Q: The target is a Cro/CI family transcriptional regulator from Pasteurellaceae, possibly a single domain of it: MTPIEKAIQAVGSQAKLAKALGKKSQFIYRMKKKDGKIATQDISPDKWAEVTGLRKAELFPDYQD

The starting antibody Fv, with heavy (HC) and light (LC) chains each numbered sequentially, is: VH: QVQLQQSGDDLVKPGASVKLSCKASGYTFTDFTMDWIKQRPGQGLEWIGRIIISLNLEYYNEIFKGKATLTVDISSSTAYIQLSSLSSEDSAVYFCARYDSRLRAMDYWGQGTSVTVSS VL: DIQMTQSPASLSASVGETVTITCRTSGDIGNDFAWYQQKQGKSPQLLVYNANNLADGVPSRFSGSGSVTQYTLKISSLQPEDFGNYYCQHSVGVHLTFGGGTKVEIK

Predicted structure:
Amino acid sequence: MTPIEKAIQAVGSQAKLAKALGKKSQFIYRMKKKDGKIATQDISPDKWAEVTGLRKAELFPDYQD
Amino acid sequence: QVQLQQSGDDLVKPGASVKLSCKASGYTFTDFTMDWIKQRPGQGLEWIGRIIISLNLEYYNEIFKGKATLTVDISSSTAYIQLSSLSSEDSAVYFCARYDSRLRAMDYWGQGTSVTVSS
Amino acid sequence: DIQMTQSPASLSASVGETVTITCRTSGDIGNDFAWYQQKQGKSPQLLVYNANNLADGVPSRFSGSGSVTQYTLKISSLQPEDFGNYYCQHSVGVHLTFGGGTKVEIK
């Protein structure tokens, strides 16, 4: 399962994830369509973790301290 | 010192609604999540849901959707749960608990509020 | 949906004994696991978080272990004040689930 798919599953749906992030559903769709990796330019890793209840390691598996 | 002070016990009629409060002190209210937990007499703990206070974002256990509504008043550092269409199955103690996302656990609990639904 | 089974439902033990409480999950939850103690008439209190980290102020006779689908709370040298109920908790994303509880009675 890709990082964005894990995030969607954690909150219940793509629409709910988008709403929780203050974004339109196409914001999530673009990440799914591209490579399933989560972009952090607009929304911080901390906010992704807070909204989804997932650890940063689950959302950003290539992230190193 | 962290404290969660819950409102006093309630005796309510079937079909009514009740709103319970949980006043937080001793920490920055908006830095944490507030969870609510139900415990029927002699029974285990049942997670109702949570509200991520900084985001005003609620998540519910599916069985409590339509029954429970979670809100906060940031200016008074108070969390609320409203329970609607009360029946005997809603008679329980209701706890608020501070959820710390770093621990992924509830590190401080309120004293609980007993709700009794009687005919 | 991650199901959780806590066992035993109750146990009786003498002061000084070592007891073990187990929670099993239907799927891998990693270290998103906690244990709570609830004494009669009181609120629950956090004992263990992240499966094996002891919360502040909790006596060292308590220890948590396990991973993946099996998690254990061990109480070494049981004391009279350890009498009460114990609950495991897991989280998947934003949703939490409690185990059914274990009543610990002192003989």
């Amino acid at each position: 399962m890709t990082p964005i798919e894990k995030a969607i599953q954690a909150v219940g749906s793509q629409a709910k994830l988008a709403k929780a992030l203050g974004k339109k559903s196409q914001f999530i769709y673009r990440m799914k369509k591209k490579d399933g990796k989560i972009a952090t330019q607009d929304i911080s890793p901390d906010k992704w973790a807070e909204v989804t209840g997932l650890r940063k390691a689950e959302l950003f598996p290539d992230y190193q301290d | 010192q962290v404290q969660l002070q819950q409102s006093g016990d309630d005796l309510v009629k079937p079909g009514a609604s009740v709103k319970l409060s949980c006043k937080a002190s001793g920490y920055t209210f908006t830095d944490f999540t507030m969870d609510w937990i139900k415990q029927r007499p002699g029974q285990g703990l049942e997670w109702i849901g949570r509200i991520i206070i900084s985001l005003n974002l609620e998540y519910y256990n599916e069985i409590f959707k339509g029954k429970a509504t979670l809100t906060v008043d940031i200016s008074s550092s108070t969390a609320y749960i409203q329970l609607s269409s009360l029946s005997s199955e809603d008679s329980a103690v209701y706890f608020c608990a501070r959820y710390d996302s770093r621990l992924r656990a509830m590190d401080y609990w309120g004293q609980g509020t007993s709700v009794t639904v009687s005919s | 949906d991650i199901q959780m089974t806590q066992s035993p439902a109750s146990l009786s033990a003498s002061v000084g004994e070592t007891v073990t409480i187990t929670c099993r999950t239907s799927g891998d939850i990693g270290n998103d696991f906690a244990w709570y103690q609830q004494k009669q008439g009181k609120s629950p209190q956090l004992l263990v978080y992240n499966a094996n980290n002891l919360a502040d102020g909790v006596p060292s006779r308590f220890s948590g272990s396990g991973s993946v689908t099996q998690y254990t709370l061990k109480i070494s040298s049981l004391q009279p004040e350890d009498f009460g109920n114990y609950y495991c908790q897991h989280s998947v994303g934003v949703h939490l689930t409690f185990g059914g509880g274990t009543k610990v009675e002192i003989k």

A: All structures and binding outcomes here are computer predictions, not measurements.

Q: LC G93, in CDR-L3, grazes target A10, T52, G53 and L54. Which way does predicted binding move with G93->N?

A: Sharply downward. The model finds no reliable bound arrangement, perhaps because a side chain cannot fit so close to the target.

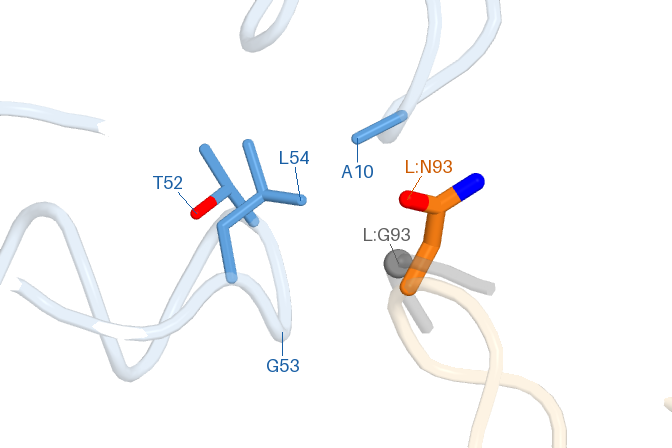
LC G93->N near target A10, T52, G53 and L54, with old side chains gray, new ones orange and target residues blue. These views use one predicted model apiece and draw its polar contacts as dashes; the text counts only contacts that most of the models share.

Q: HC Y59 packs against target V11 and K16 and hydrogen-bonds to V51's backbone. HC R104 bonds to the target backbone at G53 and L54 and lies against R55. LC H95 brushes target A10. Do HC Y59->W, HC R104->F and LC H95->V together give a stronger or weaker predicted binder?

A: A much weaker one, with no dependable complex. Lost hydrogen bonds may contribute, but no single edit can be blamed.

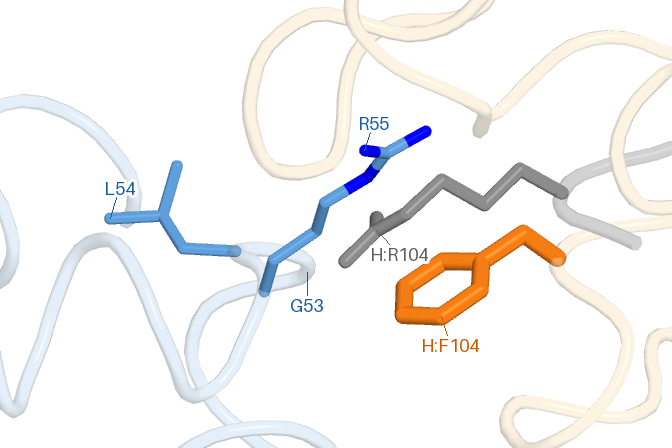
HC R104->F with target G53, L54 and R55.

Q: In CDR-H2, HC S54 hydrogen-bonds to target E50 and HC L55 rests against it, while LC N50 bonds to target R55. Is combining HC S54->G, HC L55->N and LC N50->F likely to harm binding?

A: Yes, likely very harmful, and the docking becomes uncertain. Disturbing contacts to both charged residues at once may be too much.

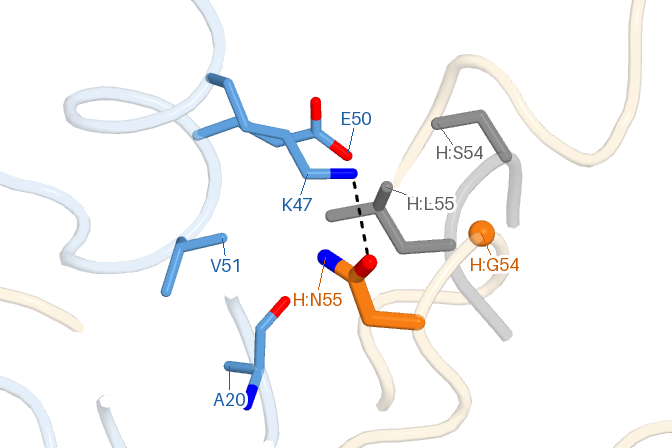
HC L55->N and S54->G with target A20, K47, E50 and V51.

Q: Does HC Y59->S alone, replacing the tyrosine that meets target V11, K16 and V51, enhance predicted binding?

A: No, it greatly reduces it, leaving no credible placement. Serine keeps a hydroxyl but probably cannot reach V51 or fill the ring's space.

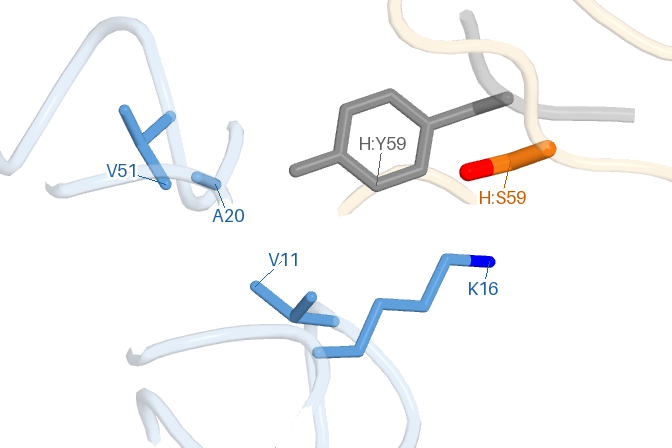
HC Y59->S with target V11, K16, A20 and V51.

Q: HC L57, in CDR-H2, leans on target A20. Where does predicted binding go with L57->V?

A: It stays about flat, so the parent remains the starting design. Valine still meets A20, suggesting that a smaller hydrophobic group suffices.

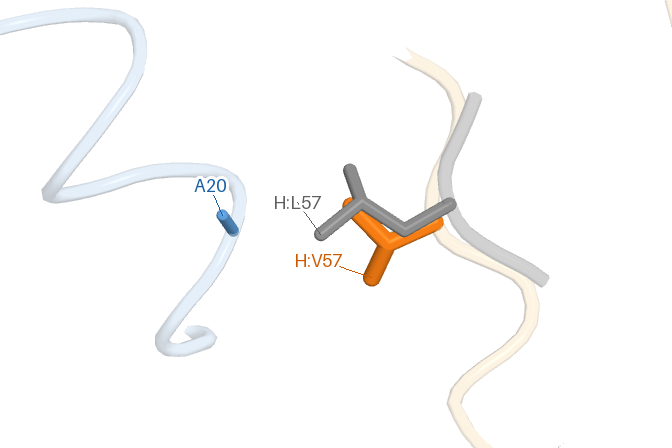
HC L57->V beside target A20.

Q: Take HC L57->F at target A20, HC R104->D at target G53, L54 and R55, and LC G93->V at the closely tucked glycine. Is this design predicted to be stronger or weaker?

A: Far weaker, without a trustworthy structure. Aspartate might seem to suit R55, but the accompanying edits, including another side chain at LC 93, obscure its effect.

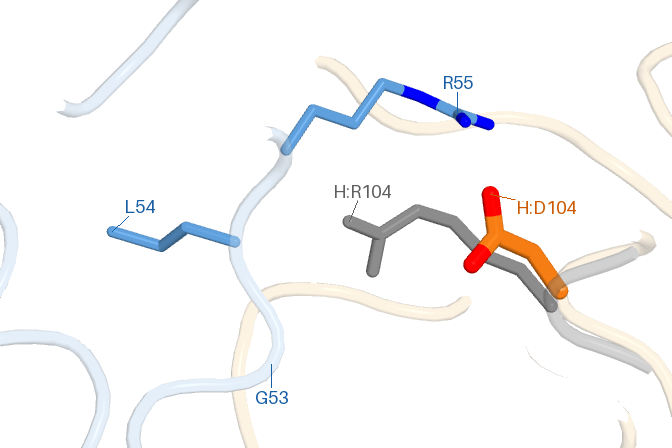
HC R104->D overlaid on the parent's pose, with target G53, L54 and R55.

Q: In CDR-H3, HC S101 has no stable contact, and R104 holds the target backbone while placing its positive charge near target R55. LC N31, in CDR-L1, skims R55. Are HC S101->K, HC R104->H and LC N31->I together likely to be harmful?

A: No, likely beneficial, and this becomes the parent. HC H104 and LC I31 both pack against R55, and HC K101 just reaches target E50. The hydrogen bonds from HC 104 and HC S54 disappear. Less charge repulsion and more packing around R55 plausibly outweigh those losses, though the edits' shares are unknown.

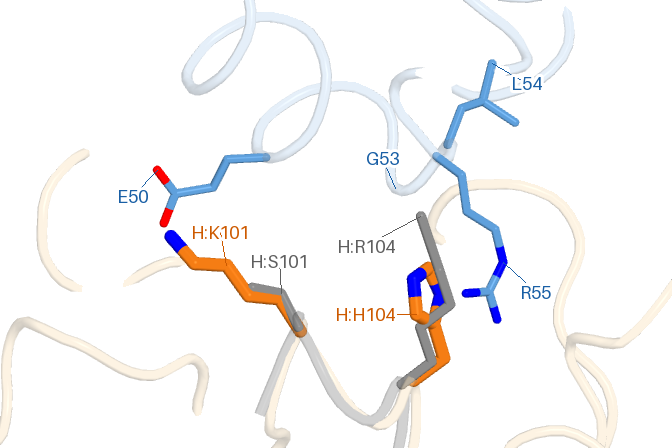
HC R104->H and S101->K with target E50, G53, L54 and R55.

Q: In this parent, HC Y59 touches target V11 and still bonds to V51's backbone. Does Y59->F enhance predicted binding?

A: No, it reduces it. Phenylalanine packs against V11 and K16 but lacks the hydroxyl for that bond. Given the serine result, both ring and hydroxyl appear to matter.

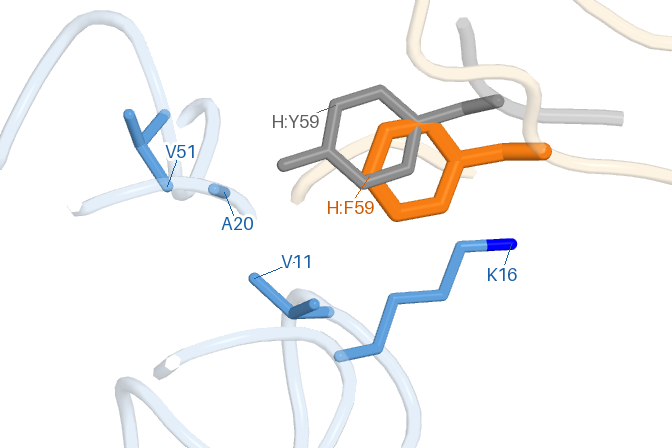
HC Y59->F with target V11, K16, A20 and V51.

Q: HC H104 sits against target R55. In which direction does H104->W move predicted binding?

A: Downward. Tryptophan touches more of the target, covering G53, L54 and R55, so the contacts do not explain the drop.

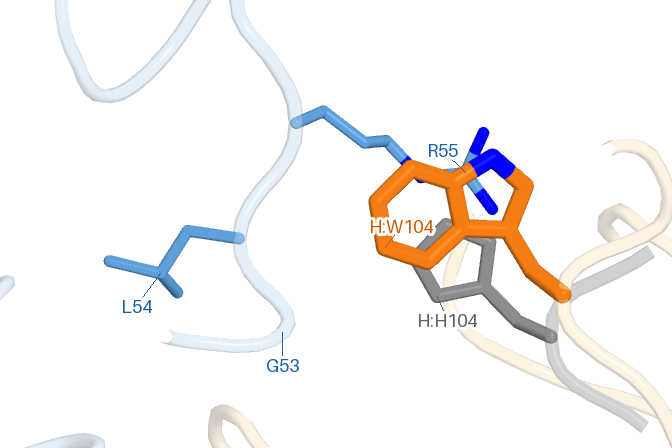
HC H104->W with target G53, L54 and R55.

Q: LC D32, in CDR-L1, forms a salt bridge with target R55 but lies near the like-charged target E58. Is D32->G a stronger or weaker binder in the model?

A: A weaker one. Glycine makes no lasting contact, and HC H104 loses R55, although LC I31 picks up target L54. The salt bridge seems worth more than any relief from repulsion.

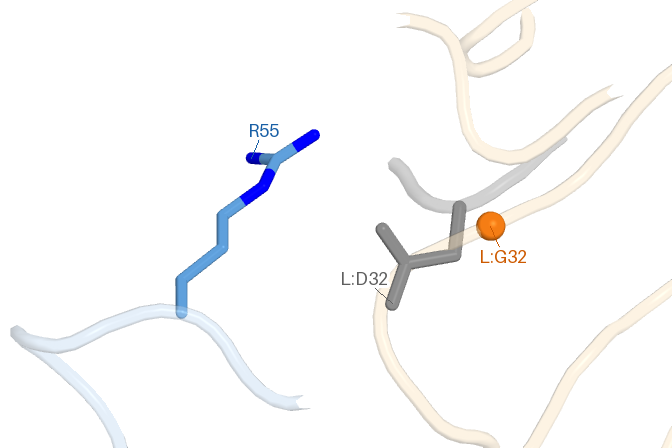
LC D32->G beside target R55.

Q: HC E58 and LC L96 have no consistent target contacts, and LC H95 lightly touches target A10 and V11. Is the combination of HC E58->I, LC H95->P and LC L96->I likely to hurt binding?

A: Yes, likely severely, as no convincing complex emerges. Such sparse contacts do not explain it, though proline could distort CDR-L3.

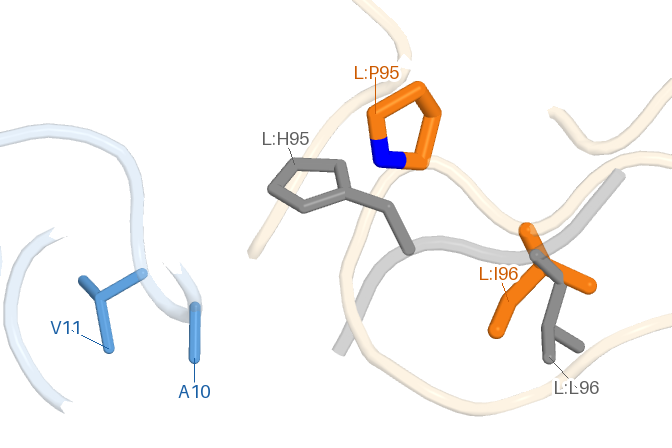
LC H95->P and L96->I overlaid on the parent's pose, with target A10 and V11.

Q: HC S54 now only brushes target E50. Does S54->K improve predicted binding?

A: No, it is essentially unaltered, and the parent stays. Lysine makes no sustained contact, so having an opposite charge nearby is apparently not enough.

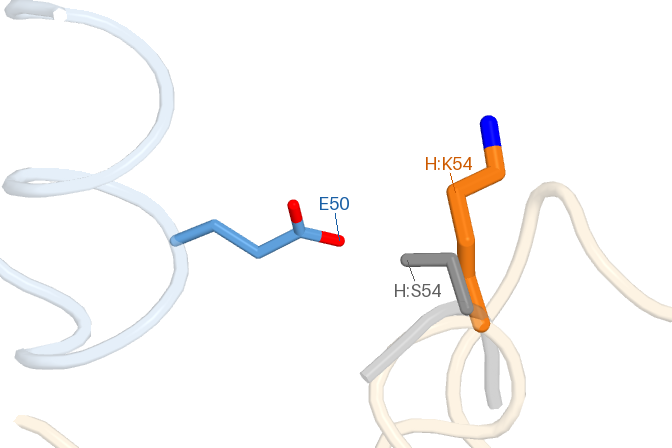
HC S54->K near target E50.

Q: LC G93 still skirts target A10, T52, G53 and L54. How does predicted binding shift with G93->F?

A: Steeply downward, with no reliable docking. Polar and aromatic replacements fare alike, which points to a lack of room.

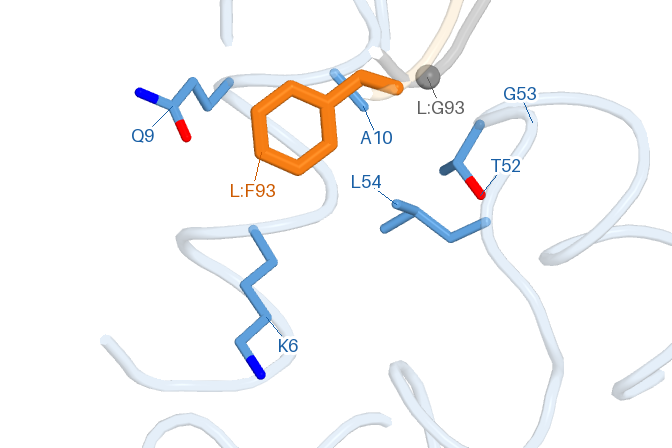
LC G93->F with target K6, Q9, A10, T52, G53 and L54.

Q: HC L57 contacts target A20, HC H104 contacts target R55, and LC V94 packs against target T52, sharing a backbone hydrogen bond with it. Do HC L57->F, HC H104->F and LC V94->F make a stronger or weaker predicted binder?

A: A much weaker one, whose placement is unresolved. The bulkier rings may crowd the interface, but their effects cannot be separated.

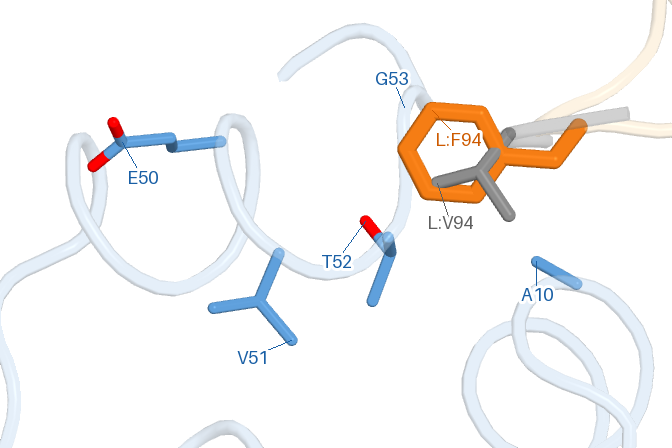
LC V94->F with target A10, E50, V51, T52 and G53.

Q: HC L55 rests on target E50. Is L55->Y likely to be harmful?

A: No, likely beneficial, and it is carried forward. Tyrosine spreads over target K47, E50 and V51, while HC K101 settles against E50. A broad ring with a polar tip plausibly suits this charged helical surface.

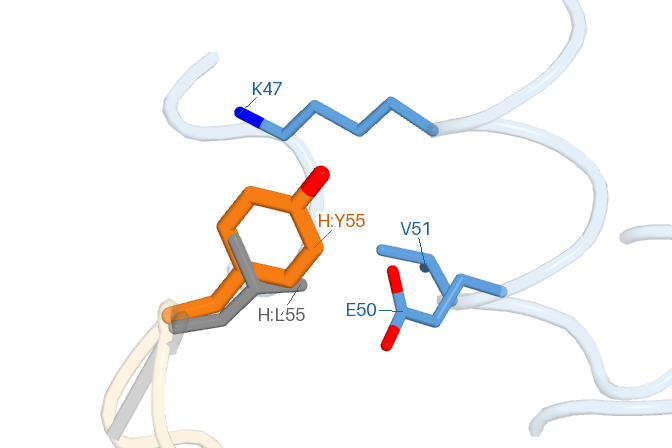
HC L55->Y with target K47, E50 and V51.

Q: LC V92, in CDR-L3, makes glancing contact with target A10. Does V92->H enhance predicted binding?

A: Yes, and it is kept. Histidine packs against target L54, and LC D32 packs against R55. LC G93 gains a backbone hydrogen bond to target G53, while LC V94 loses its bond to T52. The loop seems to reseat more favorably.

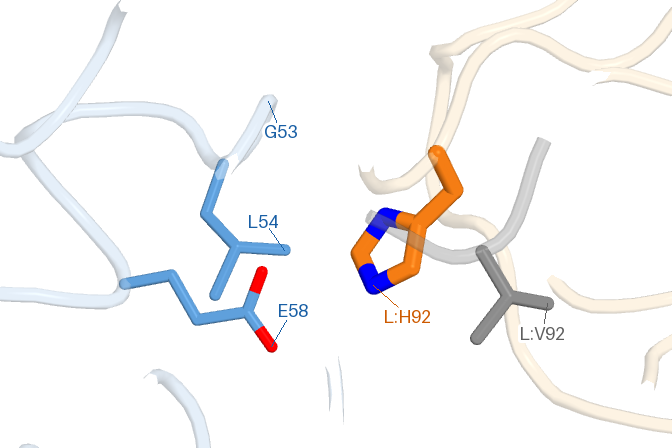
LC V92->H with target G53, L54 and E58.

Q: Which design is best overall?

A: This last one, predicted to bind far better than the start, with a confidently modelled interface. It carries HC L55->Y, S101->K and R104->H, plus LC N31->I and V92->H: VH: QVQLQQSGDDLVKPGASVKLSCKASGYTFTDFTMDWIKQRPGQGLEWIGRIIISYNLEYYNEIFKGKATLTVDISSSTAYIQLSSLSSEDSAVYFCARYDKRLHAMDYWGQGTSVTVSS VL: DIQMTQSPASLSASVGETVTITCRTSGDIGIDFAWYQQKQGKSPQLLVYNANNLADGVPSRFSGSGSVTQYTLKISSLQPEDFGNYYCQHSHGVHLTFGGGTKVEIK

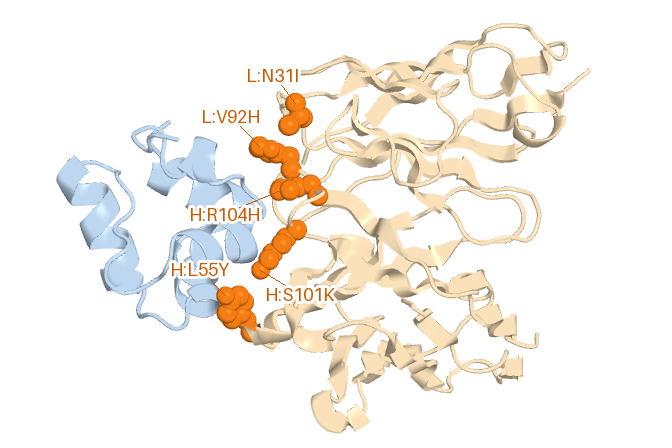
The final complex, with the target pale blue, the binder pale orange and side chains changed from the start as orange spheres.

Q: What does this target want from a binder?

A: The predictions favor surrounding target R55 with an acid at LC 32, a hydrogen-bonding asparagine at LC 50, and packing from LC I31 and HC H104. On the target's helix, they favor HC Y55 across K47 and E50, with HC I52 also against E50 and HC K101 forming a salt bridge to it in the final model. HC 59 does best as tyrosine, bonding to target V51's backbone, while HC 57 accepts leucine or valine against target A20.

In CDR-L3, the favored arrangement is LC H92 on target L54, LC V94 on target T52, and glycine between them, letting the backbones meet. The predictions argue against adding a side chain at LC 93, removing the ring or hydroxyl at HC 59, dropping the acid at LC 32, or enlarging HC 104 to tryptophan.